Editing a minibinder against single-stranded DNA-binding protein

Target, single-stranded DNA-binding protein: MRSINRFTVAGNVGSVTSFNKAVKVSIAADRHWTNDAGKKETRTDWVTVTVFDDQAAWIKENVSKGQPVIAEGRINNSSYEKDGETIYTTDLVATTFNAFQVANANASD

Starting binder, 85 residues: SPEEPLDESFLDYFLDLLVYPGILPPEDRAAAFTPEGLRAALRGLKKAMKEAEDTDPEFVAFGQEEYDRGLSVYRRMLRRARAAS

Co-folded model of the target and the binder:
Amino acid sequence: MRSINRFTVAGNVGSVTSFNKAVKVSIAADRHWTNDAGKKETRTDWVTVTVFDDQAAWIKENVSKGQPVIAEGRINNSSYEKDGETIYTTDLVATTFNAFQVANANASD
Amino acid sequence: SPEEPLDESFLDYFLDLLVYPGILPPEDRAAAFTPEGLRAALRGLKKAMKEAEDTDPEFVAFGQEEYDRGLSVYRRMLRRARAAS
Repeated sequence: MRSINRFTVAGNVGSVTSFNKAVKVSIAADRHWTNDAGKKETRTDWVTVTVFDDQAAWIKENVSKGQPVIAEGRINNSSYEKDGETIYTTDLVATTFNAFQVANANASD
Repeated sequence: SPEEPLDESFLDYFLDLLVYPGILPPEDRAAAFTPEGLRAALRGLKKAMKEAEDTDPEFVAFGQEEYDRGLSVYRRMLRRARAAS
């Protein structure tokens, strides 16, 4: 049986942190629902993805805070020791990263 | 060891972090799944951080975080090797 290890996140860029041909991109993904009292609520999930190689170099030069993006890739879990404690970490490694223009960009053709 | 699959998962990510910027030659990637090769990769990262310490603080801060993770994995690999002997 073929296994699946994939994530997908779509939202708006918060920050881009560069490490030469690697970048970390934080993405704000909003959730909306109506609570038990009938009030509408919003939560922002902050998700950081890592992108490598030529695509990372492109992101560094072309992707800005606020820009709509979608990222897809694999989930890479690990752990390490710090101050006598085990820290469990997750790295989201994007193999596909797409940035889109703001909705009004096409209206100004 | 229950930690070993997590360490291999980390190395798959970490070694790409070093190979793509040119810190680790691509031909040395496979060897870095050993304690000796990983130590060499960690030395390469530390050297790159030292060379950038006055010019690229973002690179150094990011690199330091990943170096600490890599060093922890290196120490676990050594502990497993001692336990197996």

The site lay mostly on the target's β-strands. In the starting design, binder helix 1 ran from target Asn76 and Ser78, across Phe52, to the loop at Asn20. Binder helix 4 reached from target Thr17 and Phe19 to Tyr80 and Glu81. None of these binders was made or tested, and all structures and outcomes are computed predictions. Each round edited the best design so far, called the parent.

Round 1 made D16T/L17I/F59A, giving what was likely a much poorer binder than the parent. Binder Asp16 had rested on target Phe52, binder Phe59 on target Phe19, and binder Leu17 on both rings. The variant could not be placed reliably on the target. Alanine removes an aromatic ring, and β-branched threonine and isoleucine tend to suit helices less well than leucine, but the loss could not be assigned to one edit.

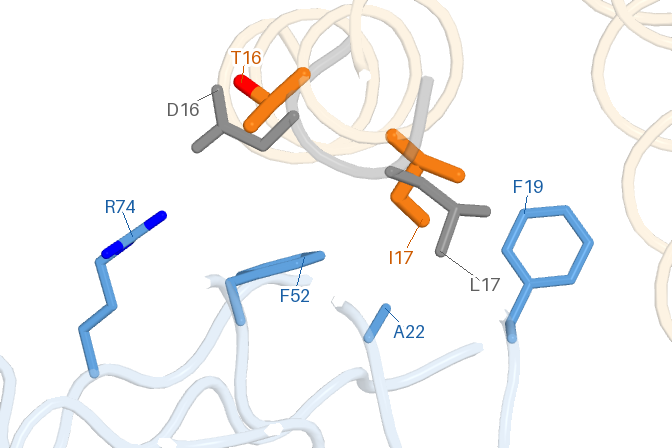
L17I and D16T laid onto the parent's pose near target Phe19, Ala22, Phe52 and Arg74, with old side chains gray, new ones orange and target residues blue. Dashes in these pictures mark polar contacts in a single prediction; a bond that most other predictions lack is treated as absent in the text.

In round 2, the binder carried P2R/S9N/P21S, and its predicted association with the target was favored over the parent's. Binder position 2 had no lasting contact before or after. Asn9 kept the hydrogen bonds from its backbone to target Asn76 and to the backbone of target Asn77, but lost serine's side-chain bond to Asn76. Binder Pro21 had leaned on target Asn20, whereas Ser21 only grazed that region. Next door, binder Tyr20 gained packing and a backbone-to-backbone hydrogen bond with target Lys21. Removing proline may have let the helix end settle, though no edit was isolated. All three were carried forward.

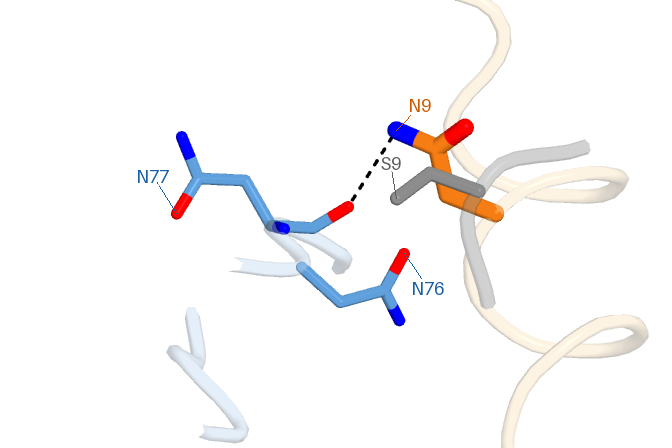
S9N beside target Asn76 and Asn77.

When round 3 introduced R69S into the parent, predicted binding was greatly weakened. Binder Arg69, in helix 4, had hydrogen-bonded to target Ser78 and Thr89, lain against Tyr80 and formed a salt bridge with Asp91. With serine, no dependable bound arrangement emerged. Serine has neither the reach nor the charge of arginine, which suggests that this network anchored the helix.

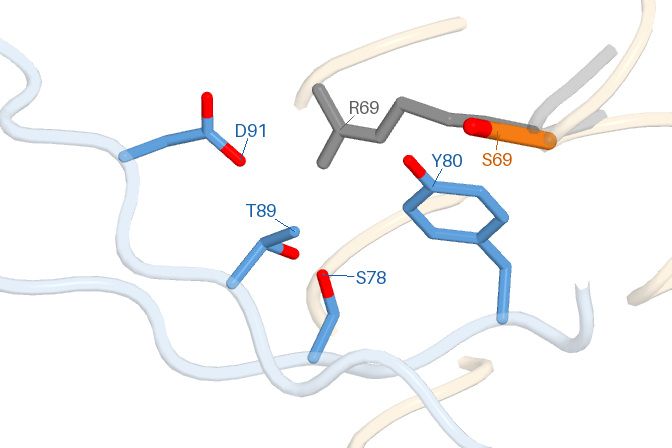
R69S laid onto the parent's pose, with target Ser78, Tyr80, Thr89 and Asp91.

With Y20R in place in round 4, modelled binding was weaker than for the parent. Binder Tyr20, near the end of helix 1, had packed against target Lys21, Phe52 and Asp53 while its backbone bonded to target Asn20 and Lys21. Arginine still reached Phe52 and Asp53 and added a salt bridge to the latter, but lost Asn20 and Lys21. The charge pair apparently could not make up for the ring and its hold on that loop.

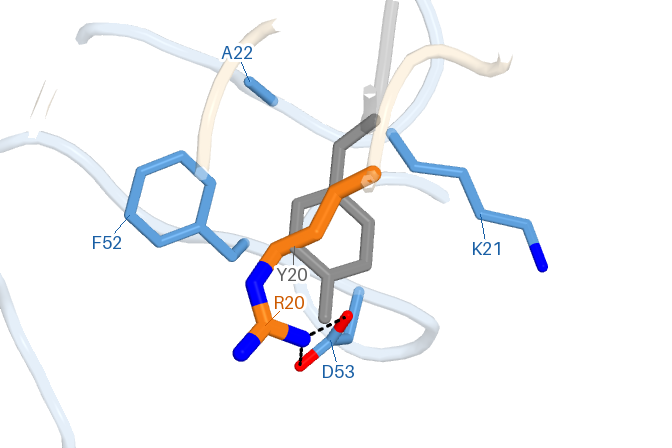
Y20R with target Lys21, Ala22, Phe52 and Asp53.

Round 5 put S21N at the end of helix 1, likely making a poorer binder than the parent. Where serine had made only glancing contact, asparagine packed against target Phe19 and Lys21 and hydrogen-bonded to the Lys21 backbone. Binder Tyr20, however, lost its own packing and backbone bond with Lys21. The larger side chain may have competed with its neighbor for the same stretch of loop.

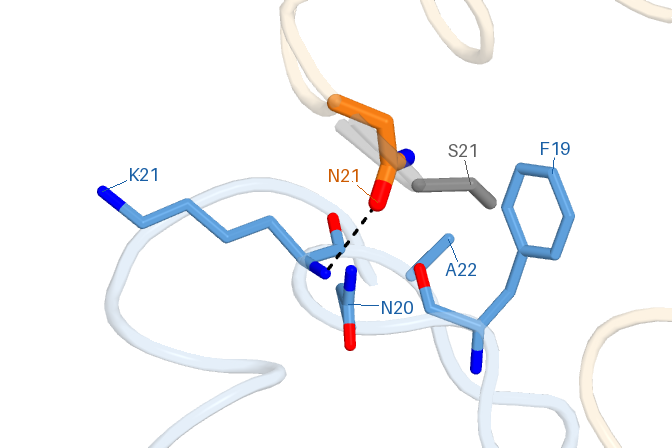
S21N with target Phe19, Asn20, Lys21 and Ala22.

For the binder carrying Y20H in round 6, the computed association was disfavored relative to the parent. Histidine stayed against target Phe52 and Asp53 and hydrogen-bonded to Asp53, but lacked tyrosine's contacts with target Asn20 and Lys21. As with arginine, a polar link to Asp53 seemed a poor exchange for a broad, more hydrophobic ring.

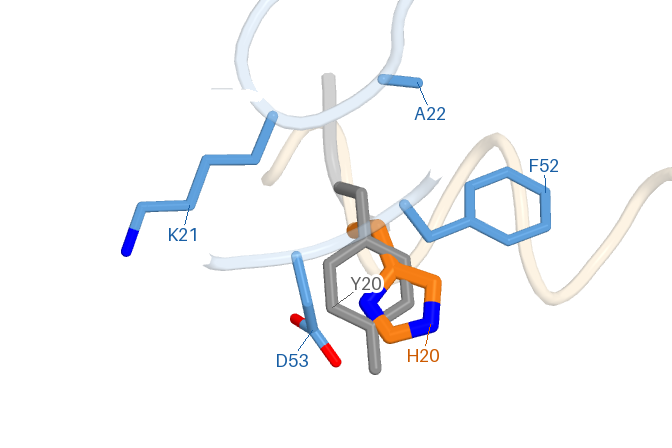
Y20H with target Lys21, Ala22, Phe52 and Asp53.

When Y13F was introduced in round 7, predicted binding was left essentially unchanged. Binder Tyr13, in the middle of helix 1, had hydrogen-bonded to target Lys24 and sat against Thr50, Phe52 and Asp91. Phenylalanine lost the bond, kept the packing and also touched target Val93. The hydroxyl therefore looked dispensable, but the parent kept tyrosine.

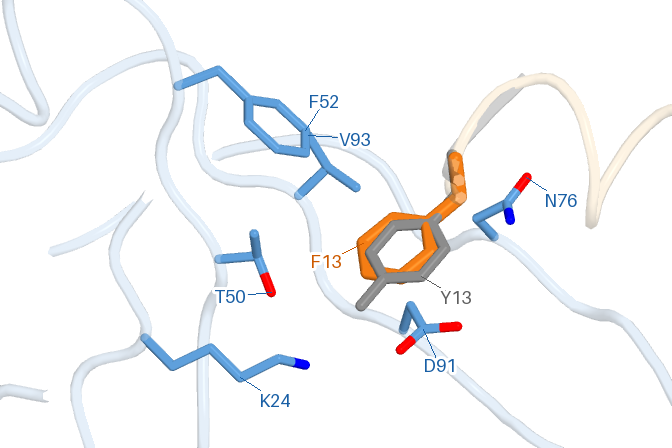
Y13F among target Lys24, Thr50, Phe52, Asn76, Asp91 and Val93.

With L17V in place in round 8, expected binding was about the same as for the parent. Leucine and valine both touched target Phe52 from helix 1, and binder Glu4 and Leu6 picked up contacts with target Asn77. A shorter aliphatic side chain apparently did much the same job here. The edit was not kept.

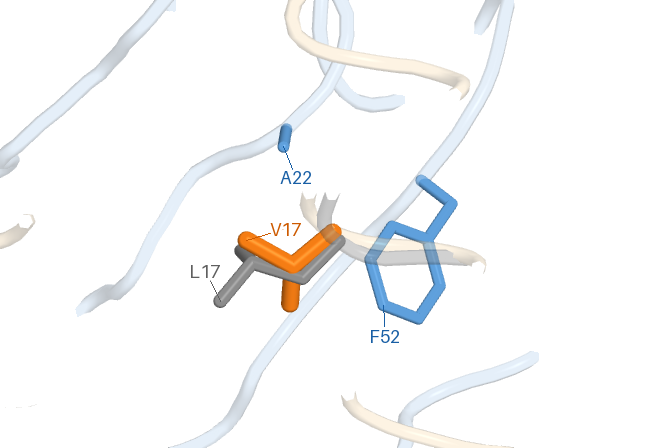
L17V beside target Ala22 and Phe52.

Round 9 tried S21L, and the result was likely a far poorer binder than the parent. Binder Ser21 had just brushed target Phe19, Asn20 and Ala22, and the leucine variant had no trustworthy placement from which to read contacts. Together with the asparagine result, this suggested little room for a larger side chain where the helix met the target loop.

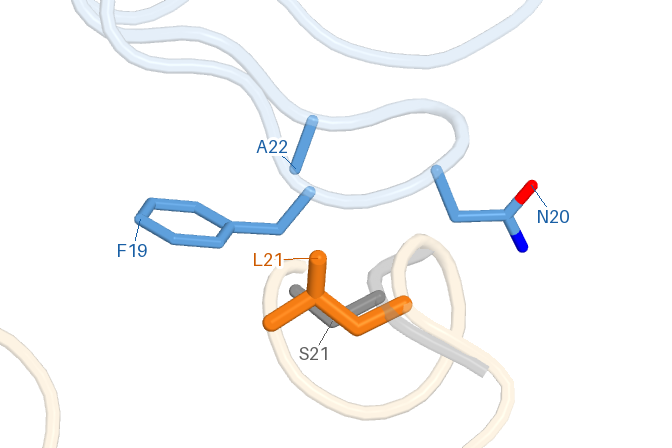
S21L laid onto the parent's pose, with target Phe19, Asn20 and Ala22.

For the binder carrying Q64R in round 10, association was predicted to be favored over the parent. Neither glutamine nor arginine at this helix 4 position made a persistent contact with the target. Farther along the helix, the salt bridge to target Glu81 passed from binder Arg79 to binder Arg76. The contacts did not explain the gain, but Arg64 was carried forward.

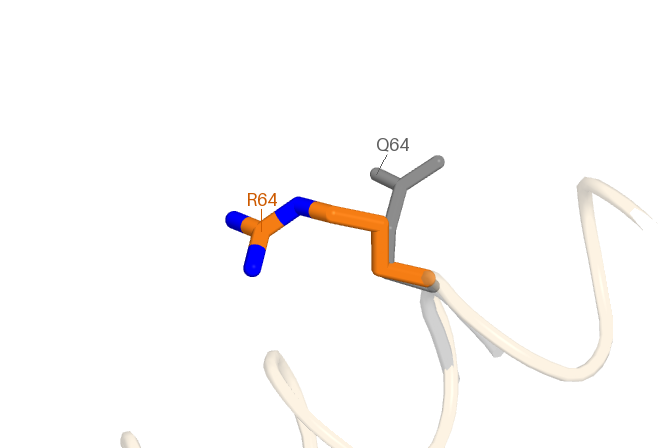
Q64R, with no target residue near enough to be drawn.

When round 11 introduced E58D/F59V into helix 4, modelled binding was improved. Binder Asp58 kept glutamate's packing against target Thr17 but not its hydrogen bond, and binder Val59 touched target Phe19 as phenylalanine had. Binder Ser21 and Ile23 now also packed against Phe19, and binder Phe62 reached Thr17, although binder Tyr20 lost its backbone bond to target Asn20. The shorter side chains may have let their neighbors close in. Both edits entered the parent, their separate effects unknown.

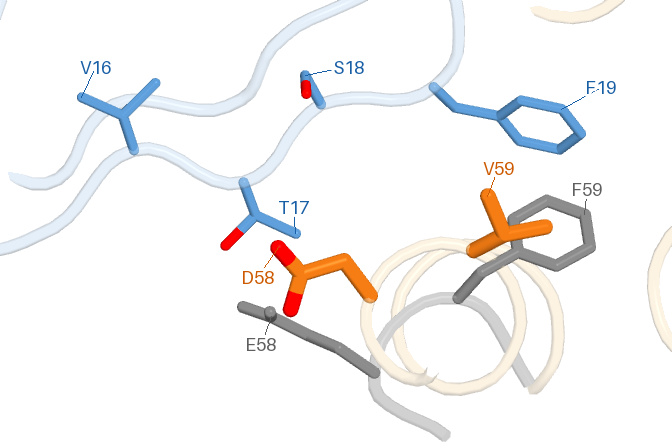
E58D and F59V with target Val16, Thr17, Ser18 and Phe19.

With F10Y/Y13H/Y20D in place in round 12, predicted binding was much weaker than for the parent. Along helix 1, Phe10 had touched target Ser78, while binder Tyr13 and Tyr20 had both lain against target Phe52. No reliable complex emerged for the variant. It replaced both of those tyrosines with smaller polar residues and would have put an acid near target Asp53. Either could have hurt, and the edits were not separated.

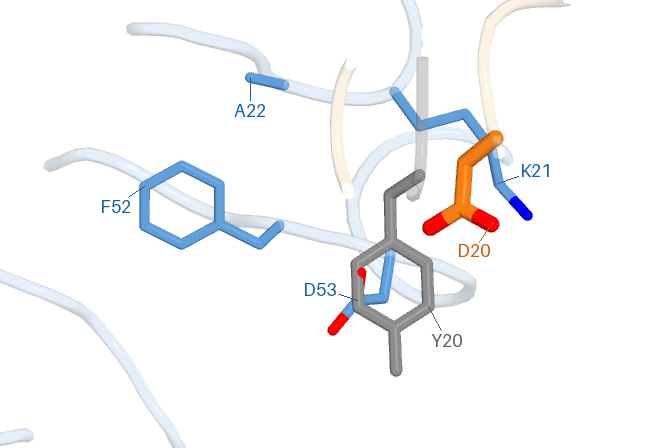
Y20D with target Lys21, Ala22, Phe52 and Asp53.

Round 13 made F10Y/Y13E, likely a much poorer binder than the parent. Again the bound position was too uncertain to give contacts. Glutamate would have placed a negative charge where the binder's Tyr13 ring had covered target Thr50, Phe52 and the acidic Asp91, a plausible cause. However, F10Y appeared in both this round and the previous one and was never tried alone, so an added hydroxyl near target Ser78 could also have been responsible.

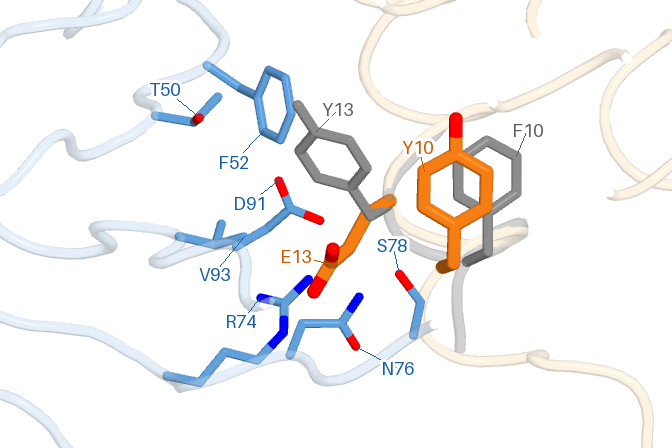
Y13E and F10Y laid onto the parent's pose, with target Thr50, Phe52, Arg74, Asn76, Ser78, Asp91 and Val93.

For the binder carrying Y20F in round 14, the computed association was on par with the parent. Phenylalanine reproduced tyrosine's packing against target Lys21, Phe52 and Asp53, along with the backbone bond to Lys21. Set beside arginine and histidine, this pointed to the six-membered ring as the useful part of the side chain. The parent retained Tyr20.

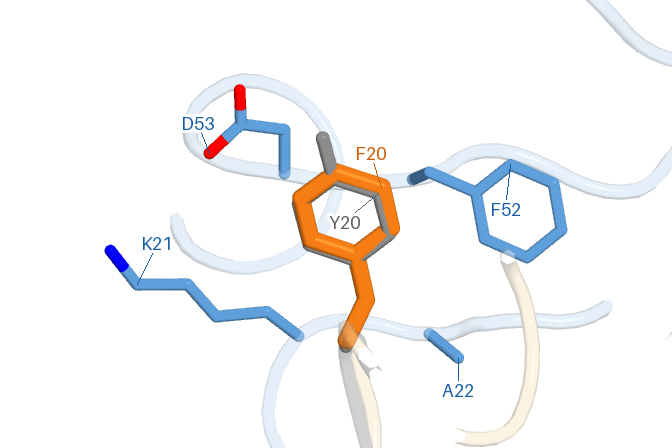
Y20F with target Lys21, Ala22, Phe52 and Asp53.

When L17F was introduced in round 15, predicted binding was improved. Binder Leu17 had touched only target Phe52, whereas phenylalanine spanned target Phe19, Ala22 and Phe52. Binder Leu45, in helix 3, took over from Ile23 against Phe19, and binder Asp58 bonded to the backbone of target Ser18, while the salt bridge from binder Asp12 to target Arg74 was lost. The ring probably filled a hydrophobic space that leucine and valine had left open. Phe17 was carried forward.

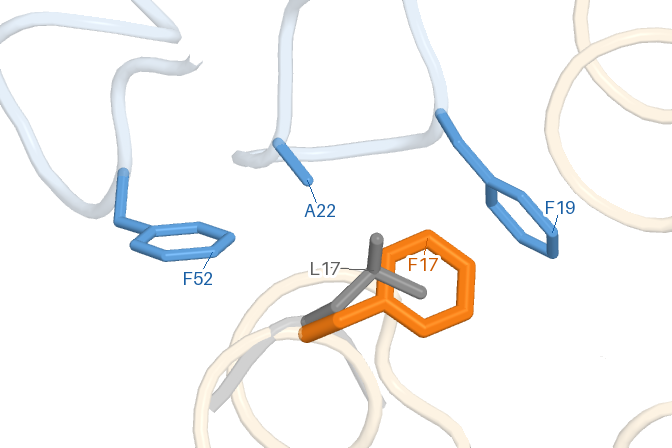
L17F with target Phe19, Ala22 and Phe52.

With F17L/R39L in place in round 16, expected binding was weaker than for the parent. Binder position 17 fell back to touching only target Phe52, and binder Leu45 left target Phe19. Position 39, in binder helix 3, had no regular contact as either arginine or leucine. Given the previous round, losing the ring was the likelier cause, though R39L may have contributed.

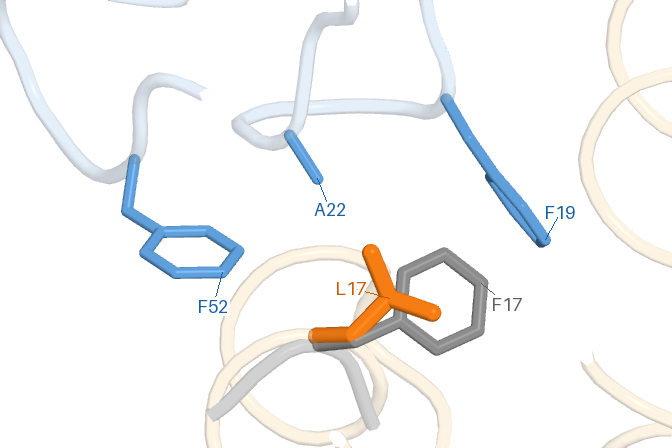
F17L with target Phe19, Ala22 and Phe52.

Round 17 made F62Y in helix 4, likely giving a far poorer binder than the parent. Binder Phe62 had nestled among target Thr17, Phe19, Ala22, Val23 and Lys24. Tyrosine kept these contacts and added target Ser18, but binder Asp58 lost its packing against Thr17 and its bond to the Ser18 backbone. The hydroxyl may have crowded a snug site or been costly to bury, although the contacts alone did not account for so large a drop.

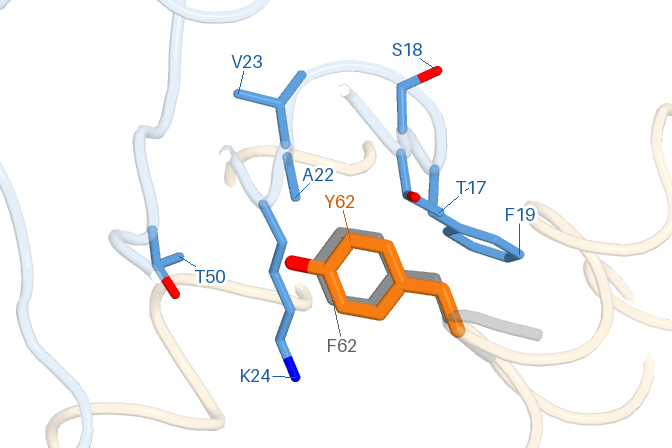
F62Y among target Thr17, Ser18, Phe19, Ala22, Val23, Lys24 and Thr50.

The best design overall was the one from round 15, carrying P2R/S9N/L17F/P21S/E58D/F59V/Q64R. It was predicted to bind far better than the starting design, and its interface was modelled with confidence.

Final binder: SREEPLDENFLDYFLDFLVYSGILPPEDRAAAFTPEGLRAALRGLKKAMKEAEDTDPDVVAFGREEYDRGLSVYRRMLRRARAAS

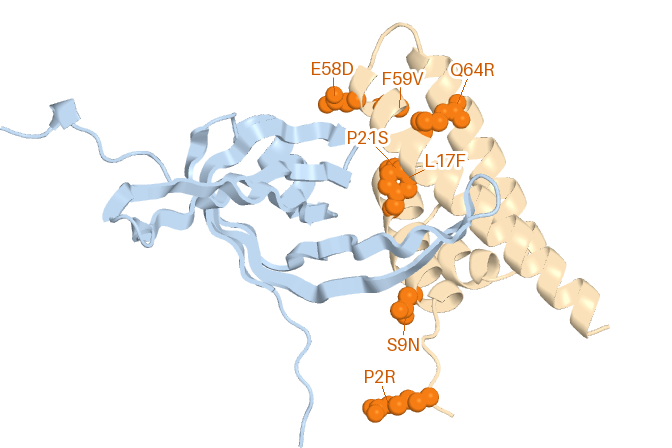
The whole final complex, with the target pale blue, the binder pale orange and the side chains that differ from the start as orange spheres.

Against this target, the predictions favored aromatic cover over the patch around its Phe19 and Phe52, supplied by binder positions 13, 17, 20 and 62. Tyrosine and phenylalanine served about equally at 13 and 20. Phenylalanine was preferred at 17, where it bridged the target's rings, and at 62, where an added hydroxyl was poorly tolerated. At the polar end of the site, the predictions favored arginine at binder position 69, reaching target Ser78, Tyr80 and Asp91. Compact side chains suited the area near target Thr17 to Asn20, with serine at binder position 21 and the pair Asp58 and Val59.

The predictions disfavored cutting binder Arg69 back to serine, enlarging Ser21, placing tyrosine at 62, and trading the ring at 20 for a polar partner of target Asp53. Combinations that put histidine or an acid in place of the helix 1 tyrosines, alongside F10Y, also fared badly, as did D16T/L17I/F59A. At binder positions 20 and 21, a new hydrogen bond or salt bridge did not improve predicted binding when it cost the existing fit against target Lys21.